# Mutating a minibinder against a *Marivirga lumbricoides* thioredoxin

The surface covered by the binder was a largely helical stretch of *Marivirga lumbricoides* thiol reductase thioredoxin, where lysines and arginines bordered an isoleucine and two prolines. The 84-residue minibinder laid two helices across it. All structures and binding outcomes here were computed, and none was measured.

Target sequence: MIELTEDNLKEIVETNDMVMVQYGATWCGNCKITKPKFRRLGDENENIKFVYVDAEKLPNSRALAEVSNLPTFAGFRNGKLVNSVAGNKPSIITDLLNEVTNN

Starting binder: GVRVRIRRTRRGTLYVSYRRPGRRWKYMIITRAREEIDELFEDTVEFFEEQGEAEISEDPAEVEFDNEQDAEALIDYMEDYLDD

Folding the sequences together gives this model.
Amino acid sequence: MIELTEDNLKEIVETNDMVMVQYGATWCGNCKITKPKFRRLGDENENIKFVYVDAEKLPNSRALAEVSNLPTFAGFRNGKLVNSVAGNKPSIITDLLNEVTNN
Amino acid sequence: GVRVRIRRTRRGTLYVSYRRPGRRWKYMIITRAREEIDELFEDTVEFFEEQGEAEISEDPAEVEFDNEQDAEALIDYMEDYLDD
């Protein structure tokens, strides 16, 4: 899992076949709860880039998925947004991952 | 603050106990596949470690939350596992 420090998510999305993103913030309890599961899925799927983005600090990276609530999870394939889903339900990340791998 | 305690069994059960200040202990019993319970336990311990000093014991793992919002987020997250 990459914790993004530069506002360059667009470059990552364009140079990797599949990218999963968690948008969060340091004050966000629901983001903190979902982060371990997101990291675990990244460790289990090393062929896919898993990126954590602070949606308050990185506006250009945020704009790729039009984030309105936190956490928001976004999946990209071949440089294009496949889907984005807000919420903290345990199934959200795995369902989105399946959409990315099946698109 | 809010105290949360988790304990797992090898049969795929997670016991979650929590107490809000000035209130009784409450608990949830989450039954899932063994691997899913192990992952949930380990992910929750990682979350506990981000809250500062957690009891690192595998049984029970426990933290007292300073941030009530973080504790409530965890409780709500665990409640989602009660729905199948």
């Amino acid at each position: 899992m990459i914790e993004l420090t530069e506002d360059n998510l667009k470059e990552i999305v364009e140079t990797n076949d599949m990218v999963m993103v968690q948008y969060g913030a340091t004050w966000c309890g629901n983001c903190k709860i979902t982060k371990p599961k997101f990291r675990r899925l990244g460790d289990e799927n090393e062929n896919i880039k898993f990126v954590y983005v602070d949606a308050e600090k990185l506006p250009n990276s945020r704009a790729l998925a039009e984030v309105s609530n936190l956490p928001t999870f976004a999946g990209f394939r071949n440089g294009k947004l496949v889907n984005s889903v807000a919420g903290n339900k345990p199934s959200i990340i795995t369902d989105l991952l399946n959409e990315v791998t099946n698109n | 603050g809010v105290r949360v305690r988790i304990r797992r069994t090898r049969r795929g059960t997670l016991y979650v106990s929590y107490r809000r200040p000035g209130r009784r202990w409450k608990y949830m019993i989450i039954t899932r596949a063994r691997e899913e319970i192990d992952e949930l336990f380990e992910d929750t311990v990682e979350f506990f470690e981000e809250q500062g000093e957690a009891e690192i014991s595998e049984d029970p793992a426990e933290v007292e939350f300073d941030n009530e919002q973080d504790a409530e987020a965890l409780i709500d997250y665990m409640e989602d596992y009660l729905d199948d």

Each variant was built on and compared with the incumbent, the best design up to that point. Residues belong to the binder unless assigned to the target.

## Aspartate 43 to histidine, glutamate 46 to aspartate, phenylalanine 47 to leucine

On the first helix, Asp43 and Glu46 packed against target Pro36 and formed salt bridges with target Arg40 and Arg39, respectively. Phe47 lay on target Lys32 and Ile33.

The variant was a far poorer predicted binder, with no reliable pose. Losing one charge, shortening another and removing a broad ring could each have contributed.

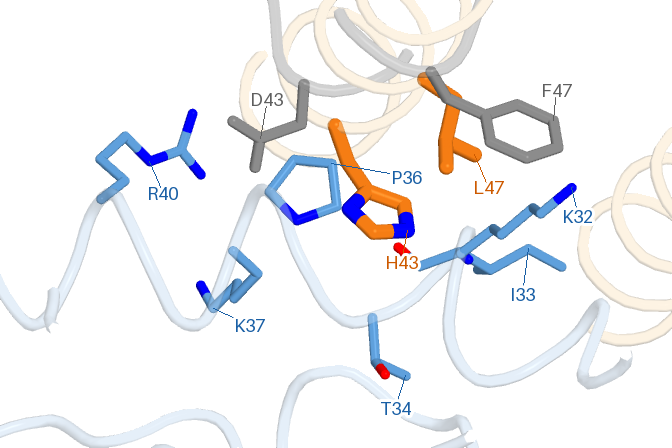
Leu47 and His43 near target Lys32, Ile33, Pro36 and Arg40, with old side chains gray, new ones orange and target residues blue. The close-ups each come from a single predicted structure, whose polar contacts are dashed; a bond that most other predictions lack is treated as absent in the text.

## Threonine 31 to arginine, glutamate 42 to arginine

Thr31, on the third strand, had no lasting target contact, while Glu42 on the first helix paired with target Arg40.

This pair came out far behind in the prediction and could not be placed confidently. Charge repulsion was a possible cause, but neither arginine was tested alone.

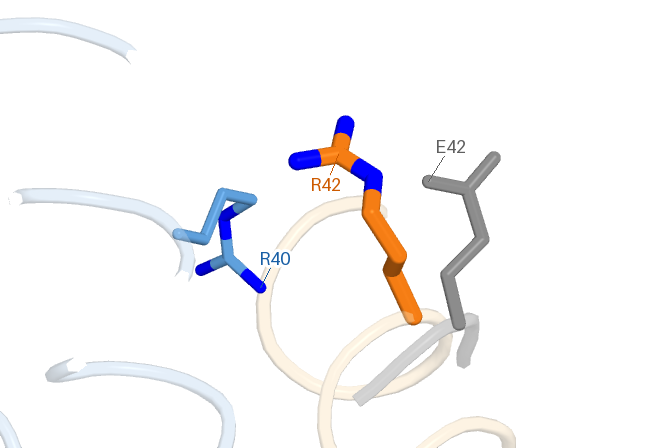
Glutamate 42 to arginine beside target Arg40.

## Threonine 44 to leucine, tyrosine 81 to leucine

Thr44 on the first helix made no regular target contact. Tyr81, late in the second helix, rested on target Pro90.

The result was a better predicted binder and became the incumbent. Leu44 stayed off the target and Leu81 only grazed target Pro90. Asp43 gained packing on target Lys37, while Ala73 lost target Asn30. Leucine favors helices, so either mutation may have steadied the fold.

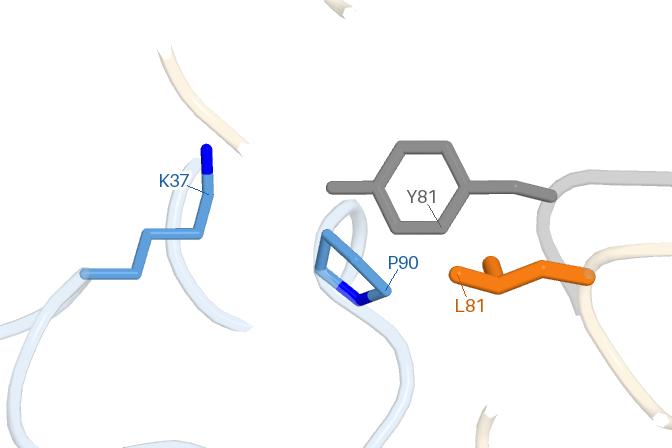
Tyrosine 81 to leucine, with target Lys37 and Pro90.

## Valine 2 to threonine, glutamate 42 to arginine, glutamine 69 to asparagine, aspartate 84 to glutamine

Only Glu42 engaged the target, through its salt bridge to target Arg40. Val2 lay on the first strand, Gln69 on the second helix and Asp84 at the chain's end.

These mutations were expected to enhance affinity, and all four were kept. Arg42 packed against target Arg40 despite their like charges, Gln84 brushed target Lys89, and Glu39 no longer sat near the similarly charged target Glu44. Relief of that repulsion may have helped. Evidently Arg42 could be accommodated, so its charge alone did not explain the earlier loss.

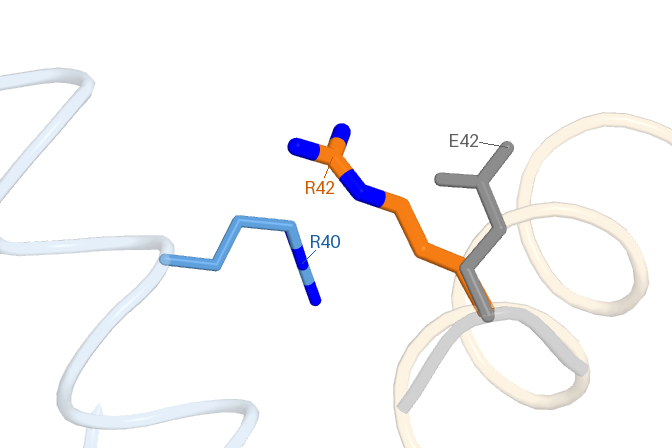
Glutamate 42 to arginine next to target Arg40.

## Phenylalanine 47 to methionine, leucine 74 to asparagine, glutamine 84 to lysine

Phe47 and the second helix's Leu74 both packed on target Ile33, and the terminal Gln84 lightly touched target Lys89.

The changes were expected to reduce affinity sharply, and no dependable pose emerged. A flexible methionine and a polar asparagine probably covered the greasy isoleucine less well.

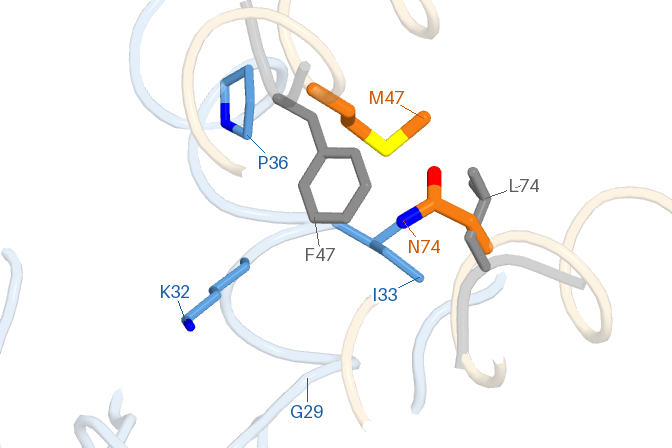
Met47 and Asn74 with target Gly29, Lys32, Ile33 and Pro36.

## Glutamate 39 to valine, aspartate 43 to isoleucine, phenylalanine 47 to leucine, glutamate 50 to aspartate

Along the first helix, Glu39 and Asp43 both bridged to target Arg40, Phe47 covered target Lys32 and Ile33, and Glu50 just reached target Arg39.

The variant fell far behind in the prediction, without a credible pose. It stripped both acids from target Arg40 and put two beta-branched residues in a helix, either of which could have been costly.

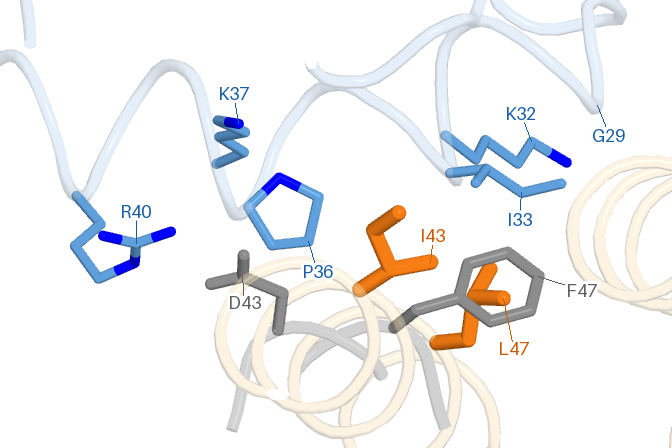
Ile43 and Leu47 overlaid on the incumbent's pose, near target Lys32, Ile33, Pro36 and Arg40.

## Glutamate 39 to glutamine, glutamate 46 to tyrosine, glutamate 50 to aspartate, leucine 74 to isoleucine

Glu39 and Glu46 paired with target Arg40 and Arg39, respectively, and Glu50 skimmed the latter. Leu74 touched target Ile33.

A much poorer predicted binder resulted, again with an uncertain placement. A bulky tyrosine or a branched isoleucine may have fitted badly, although the four effects could not be separated.

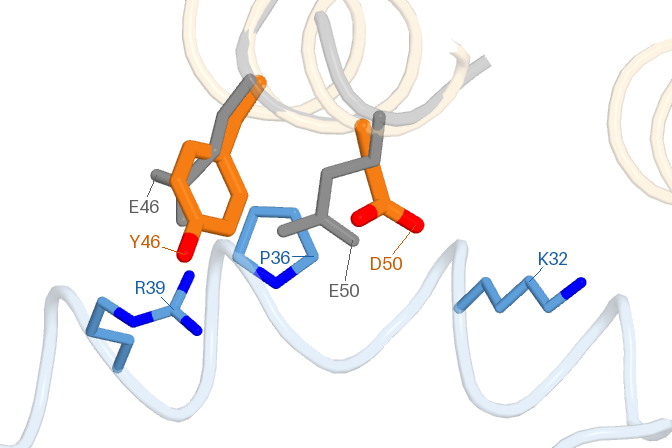
Tyr46 and Asp50 overlaid on the incumbent's pose, with target Lys32, Pro36 and Arg39.

## Threonine 2 to valine, tyrosine 15 to serine, arginine 42 to glutamate, glutamine 51 to glutamate

The strand residues Thr2 and Tyr15 had no stable target contacts. On the first helix, Arg42 lay against target Arg40 and Gln51 grazed target Lys32.

This set was expected to reduce affinity greatly. Glu51 gained packing and a salt bridge with target Lys32, yet Glu42 did not recover its original bridge. The contacts hardly explained so large a loss; removing Tyr15 may have weakened the binder's fold.

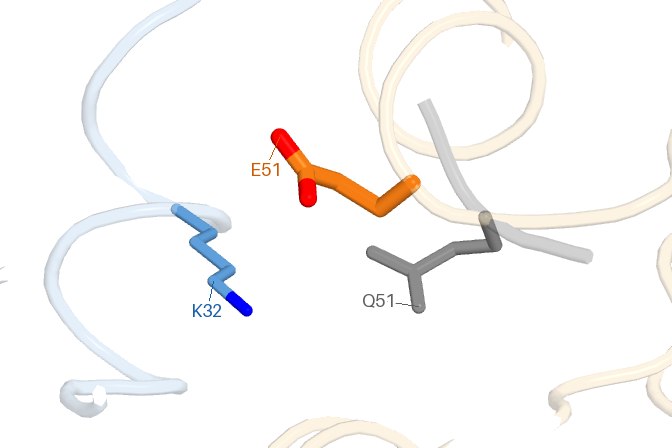
Glutamine 51 to glutamate beside target Lys32.

## Aspartate 43 to glutamine, glutamine 51 to glutamate, alanine 73 to tryptophan, tyrosine 77 to isoleucine

Asp43 bridged to target Arg40, and Gln51 brushed target Lys32. On the second helix, Ala73 sat against target Gly29, while Tyr77 spanned target Ile33, Asn88 and Pro90.

The prediction put this variant far behind and left its pose unresolved. Tryptophan probably crowded a spot suited to a methyl group, and the lost acid and ring may have added to the damage.

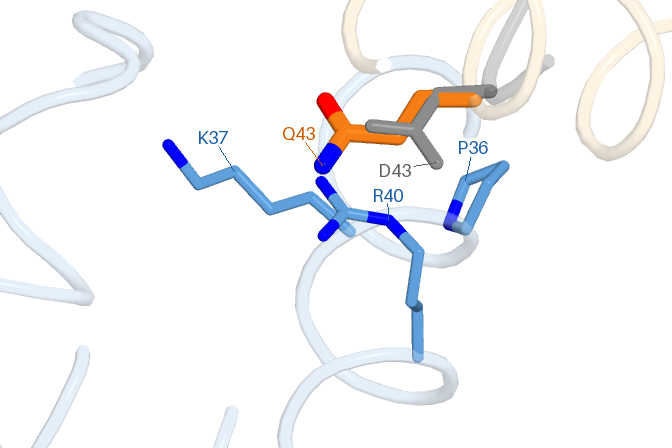
Aspartate 43 to glutamine overlaid on the incumbent's pose, with target Pro36, Lys37 and Arg40.

## Tyrosine 15 to glutamate, isoleucine 29 to arginine, proline 60 to threonine, phenylalanine 65 to isoleucine

All four positions lay on strands, and none had a persistent target contact.

The variant came out ahead in the prediction and replaced the incumbent. The new residues also stayed off the target, so any benefit presumably acted through the fold. Tyr15 was therefore replaceable, at least in this combination.

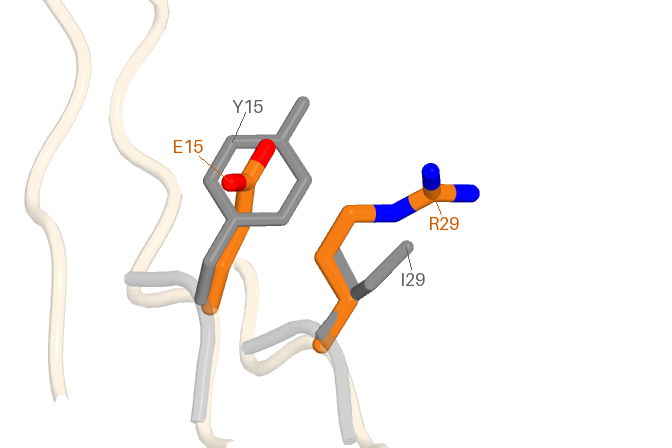
Tyrosine 15 to glutamate and isoleucine 29 to arginine, with no target residue close enough to draw.

## Arginine 42 to proline, leucine 74 to isoleucine, leucine 81 to phenylalanine

Arg42 packed on target Arg40, Leu74 on target Ile33, and Leu81 by now on target Pro90.

This was a far poorer predicted binder, and it adopted a different pose. Pro42 lost contact, Ile74 only skimmed target Pro90, and Phe81 moved onto target Ile33. Proline may have distorted the first helix, or the reshaped side chains may have shifted the second.

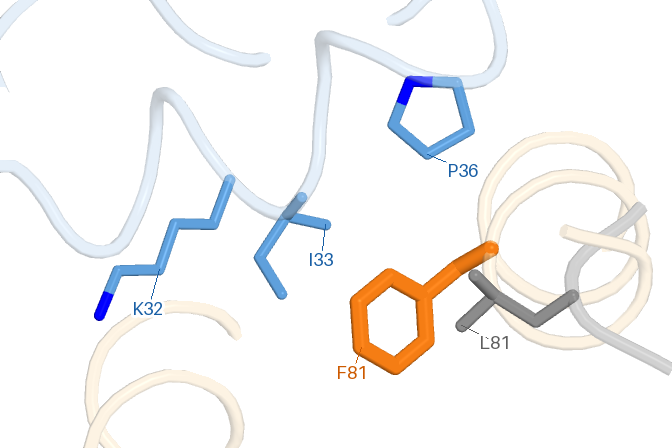
Leucine 81 to phenylalanine near target Lys32, Ile33 and Pro36, with the incumbent laid onto the variant's pose.

## Arginine 23 to glycine, valine 45 to alanine, glutamate 79 to glutamine

Arg23 lay in a loop, Val45 on the first helix and Glu79 on the second, all without regular target contacts.

The trio was expected to enhance affinity and was carried forward. None of the replacements engaged the target, but Glu50 gained a salt bridge with target Arg39. Helix-friendly Ala45 or a more relaxed loop may have helped position it.

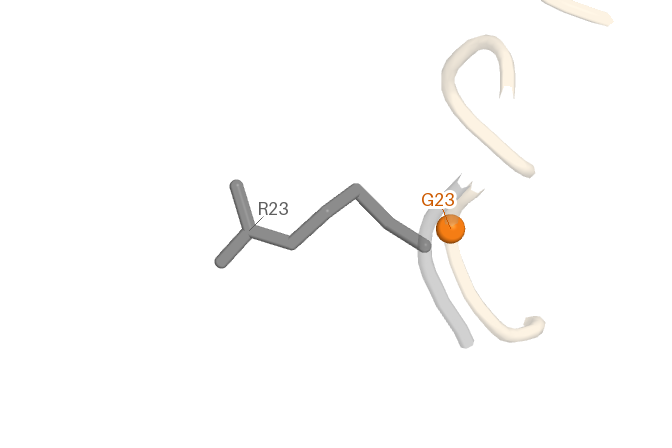
Arginine 23 to glycine, with no target residue in drawing range.

## Arginine 42 to leucine, isoleucine 56 to valine, aspartate 83 to asparagine

Arg42 leaned on target Arg40. Ile56 in a loop and Asp83 on the second helix had no consistent target partner.

Predicted affinity was about unchanged, and the incumbent stayed. Leu42 gave up the contact, suggesting that the packing between arginines contributed little overall.

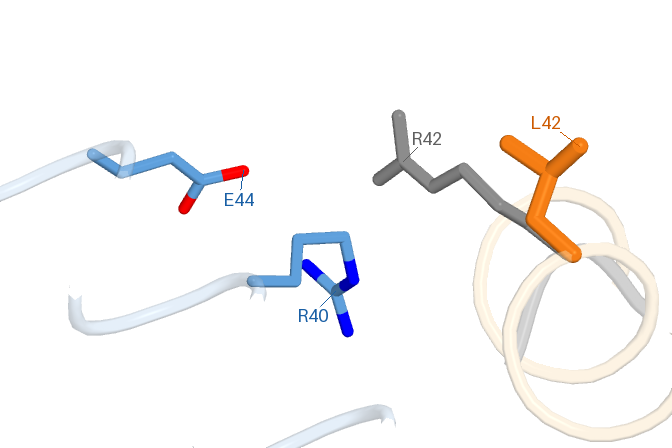
Arginine 42 to leucine, with target Arg40 and Glu44.

## Aspartate 43 to glutamate, glutamine 51 to arginine, tyrosine 77 to phenylalanine, leucine 81 to alanine

Asp43 touched target Pro36, Lys37 and Arg40, and Gln51 grazed target Lys32. Tyr77 and Leu81 shared target Pro90.

The mutations were expected to reduce affinity severely, with no trustworthy pose. Glutamate kept the charge but changed its reach, Arg51 may have repelled target Lys32, and the other two trimmed side chains around target Pro90. No single cause was isolated.

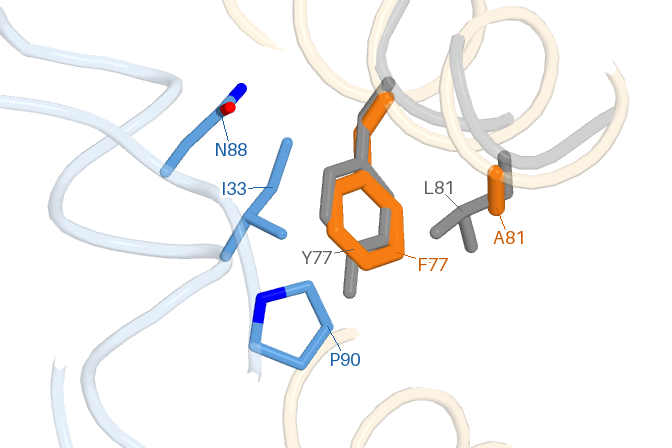
Phe77 and Ala81 overlaid on the incumbent's pose, with target Ile33, Asn88 and Pro90.

## Threonine 31 to arginine, phenylalanine 41 to tyrosine

Neither Thr31 on the third strand nor Phe41 on the first helix held a target contact.

The variant came out about level in the prediction and was not kept. Both replacements remained off the interface. Each arginine of the earlier Arg31 and Arg42 pair had now been tolerated, which pointed to context as the problem there.

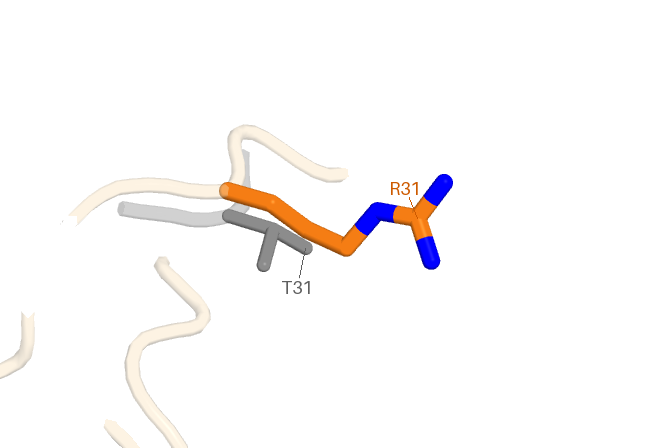
Threonine 31 to arginine, with no target residue near enough to show.

## Glutamate 39 to alanine, glutamate 46 to alanine, phenylalanine 47 to tyrosine, asparagine 69 to glutamine

Glu39 and Glu46 bridged to target Arg40 and Arg39, respectively, and Phe47 covered target Lys32 and Ile33. Asn69 now hydrogen-bonded to the backbone of target Trp27.

Little change in affinity was expected, so the incumbent remained. Both bridges and the hydrogen bond disappeared, as did Asp43's packing on target Pro36. Ala39 grazed target Arg40, Ala46 still met target Pro36, and Tyr47 preserved the ring's contacts. Aromatic packing apparently mattered more than these polar links.

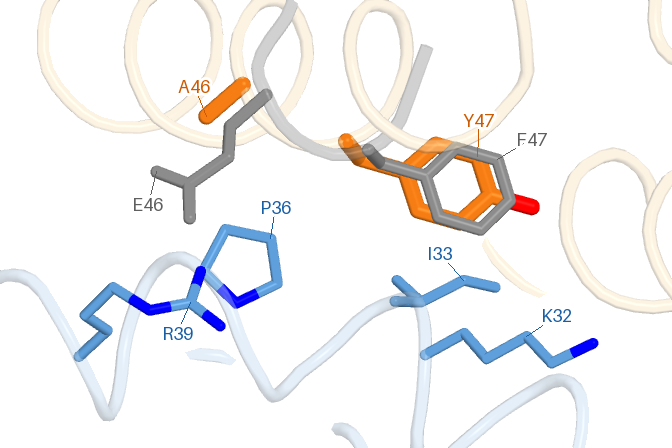
Tyr47 and Ala46 with target Lys32, Ile33, Pro36 and Arg39.

## Arginine 42 to asparagine, glutamate 46 to glutamine, phenylalanine 47 to lysine, glutamine 84 to asparagine

Arg42 met target Arg40, Glu46 bridged to target Arg39, Phe47 packed on target Lys32 and Ile33, and Gln84 brushed target Lys89.

The variant was a much poorer predicted binder, lacking a convincing pose. Lys47 was the leading suspect, since it replaced a hydrophobic ring with a positive charge beside a target lysine.

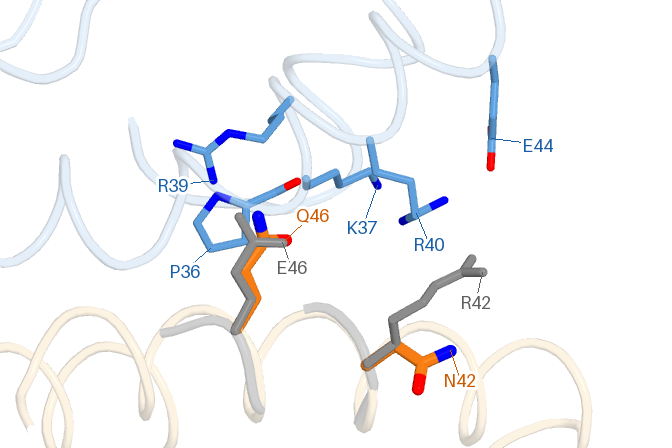
Asn42 and Gln46 overlaid on the incumbent's pose, with target Pro36, Arg39 and Arg40.

## Arginine 42 to leucine, aspartate 66 to glutamate, glutamate 68 to glutamine, aspartate 83 to asparagine

Arg42 packed on target Arg40. Asp66 in a loop and Glu68 and Asp83 on the second helix had no steady partners there.

The prediction was roughly a tie, leaving the incumbent in place. None of the new residues engaged the target, again suggesting that the Arg42 contact was dispensable.

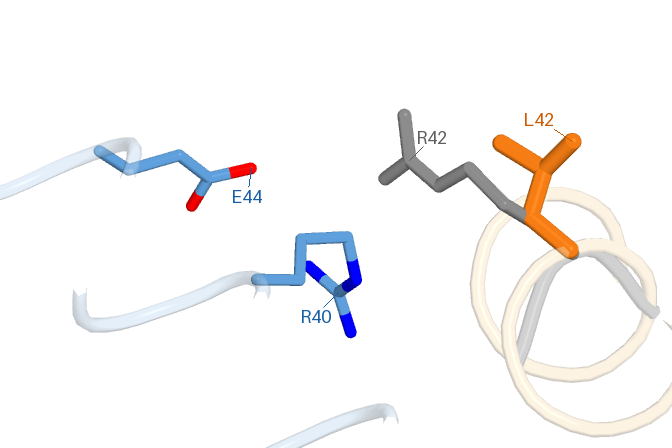
Arginine 42 to leucine near target Arg40 and Glu44.

## Glutamate 39 to tyrosine, glutamate 46 to aspartate

Glu39 packed and paired with target Arg40, while Glu46 touched target Pro36 and bridged to target Arg39.

This pair came out far behind in the prediction. Tyr39 still packed on target Arg40 and Asp46 on target Pro36, but both salt bridges were gone. Because alanines had been tolerated at both sites, tyrosine's bulk or aspartate's weak helix preference seemed a likelier cause than the missing bridges alone.

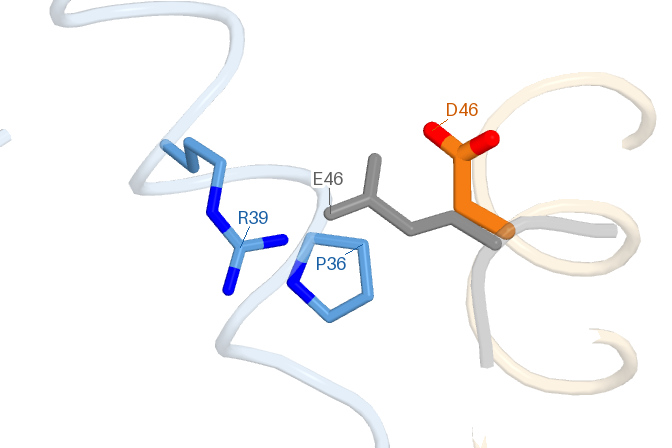
Glutamate 46 to aspartate, with target Pro36 and Arg39.

## The final design and what the target favors

The best design was the variant that introduced Gly23, Ala45 and Gln79. It also carried Thr2, Glu15, Arg29, Arg42, Leu44, Thr60, Ile65, Asn69, Leu81 and Gln84. It was a far better predicted binder than the start, with a confidently modelled interface.

Final binder: GTRVRIRRTRRGTLEVSYRRPGGRWKYMRITRAREEIDELFRDLAEFFEEQGEAEISEDTAEVEIDNENDAEALIDYMQDLLDQ

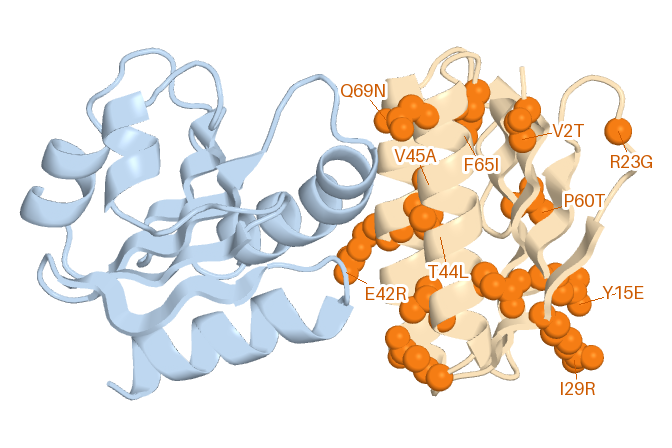
The final complex, with the target pale blue, the binder pale orange and side chains that differ from the start as orange spheres.

Mutations always came in groups, so preferences at single positions remained inferences. The predictions favored hydrophobic cover for target Ile33 and Pro90: phenylalanine or tyrosine at binder position 47, leucine at 74 and 81, and tyrosine at 77. They also favored a small residue at 73, against target Gly29.

Around that patch, acids suited the target's positive charges. Asp43, paired with target Arg40, was never replaced without a large predicted loss, even by glutamate. Asp70 bridged to target Lys32 but went untested. Glutamates at 39, 46 and 50 supplied further bridges, although alanine was tolerated at 39 and 46. Position 42 accepted arginine or leucine.

The predicted gains came from variants that left the central contacts intact and mostly changed residues outside the interface. The predictions argued against non-aromatic residues at 47, bulk at 39, 46 or 73, shortening Glu46 to aspartate, and proline within the first helix.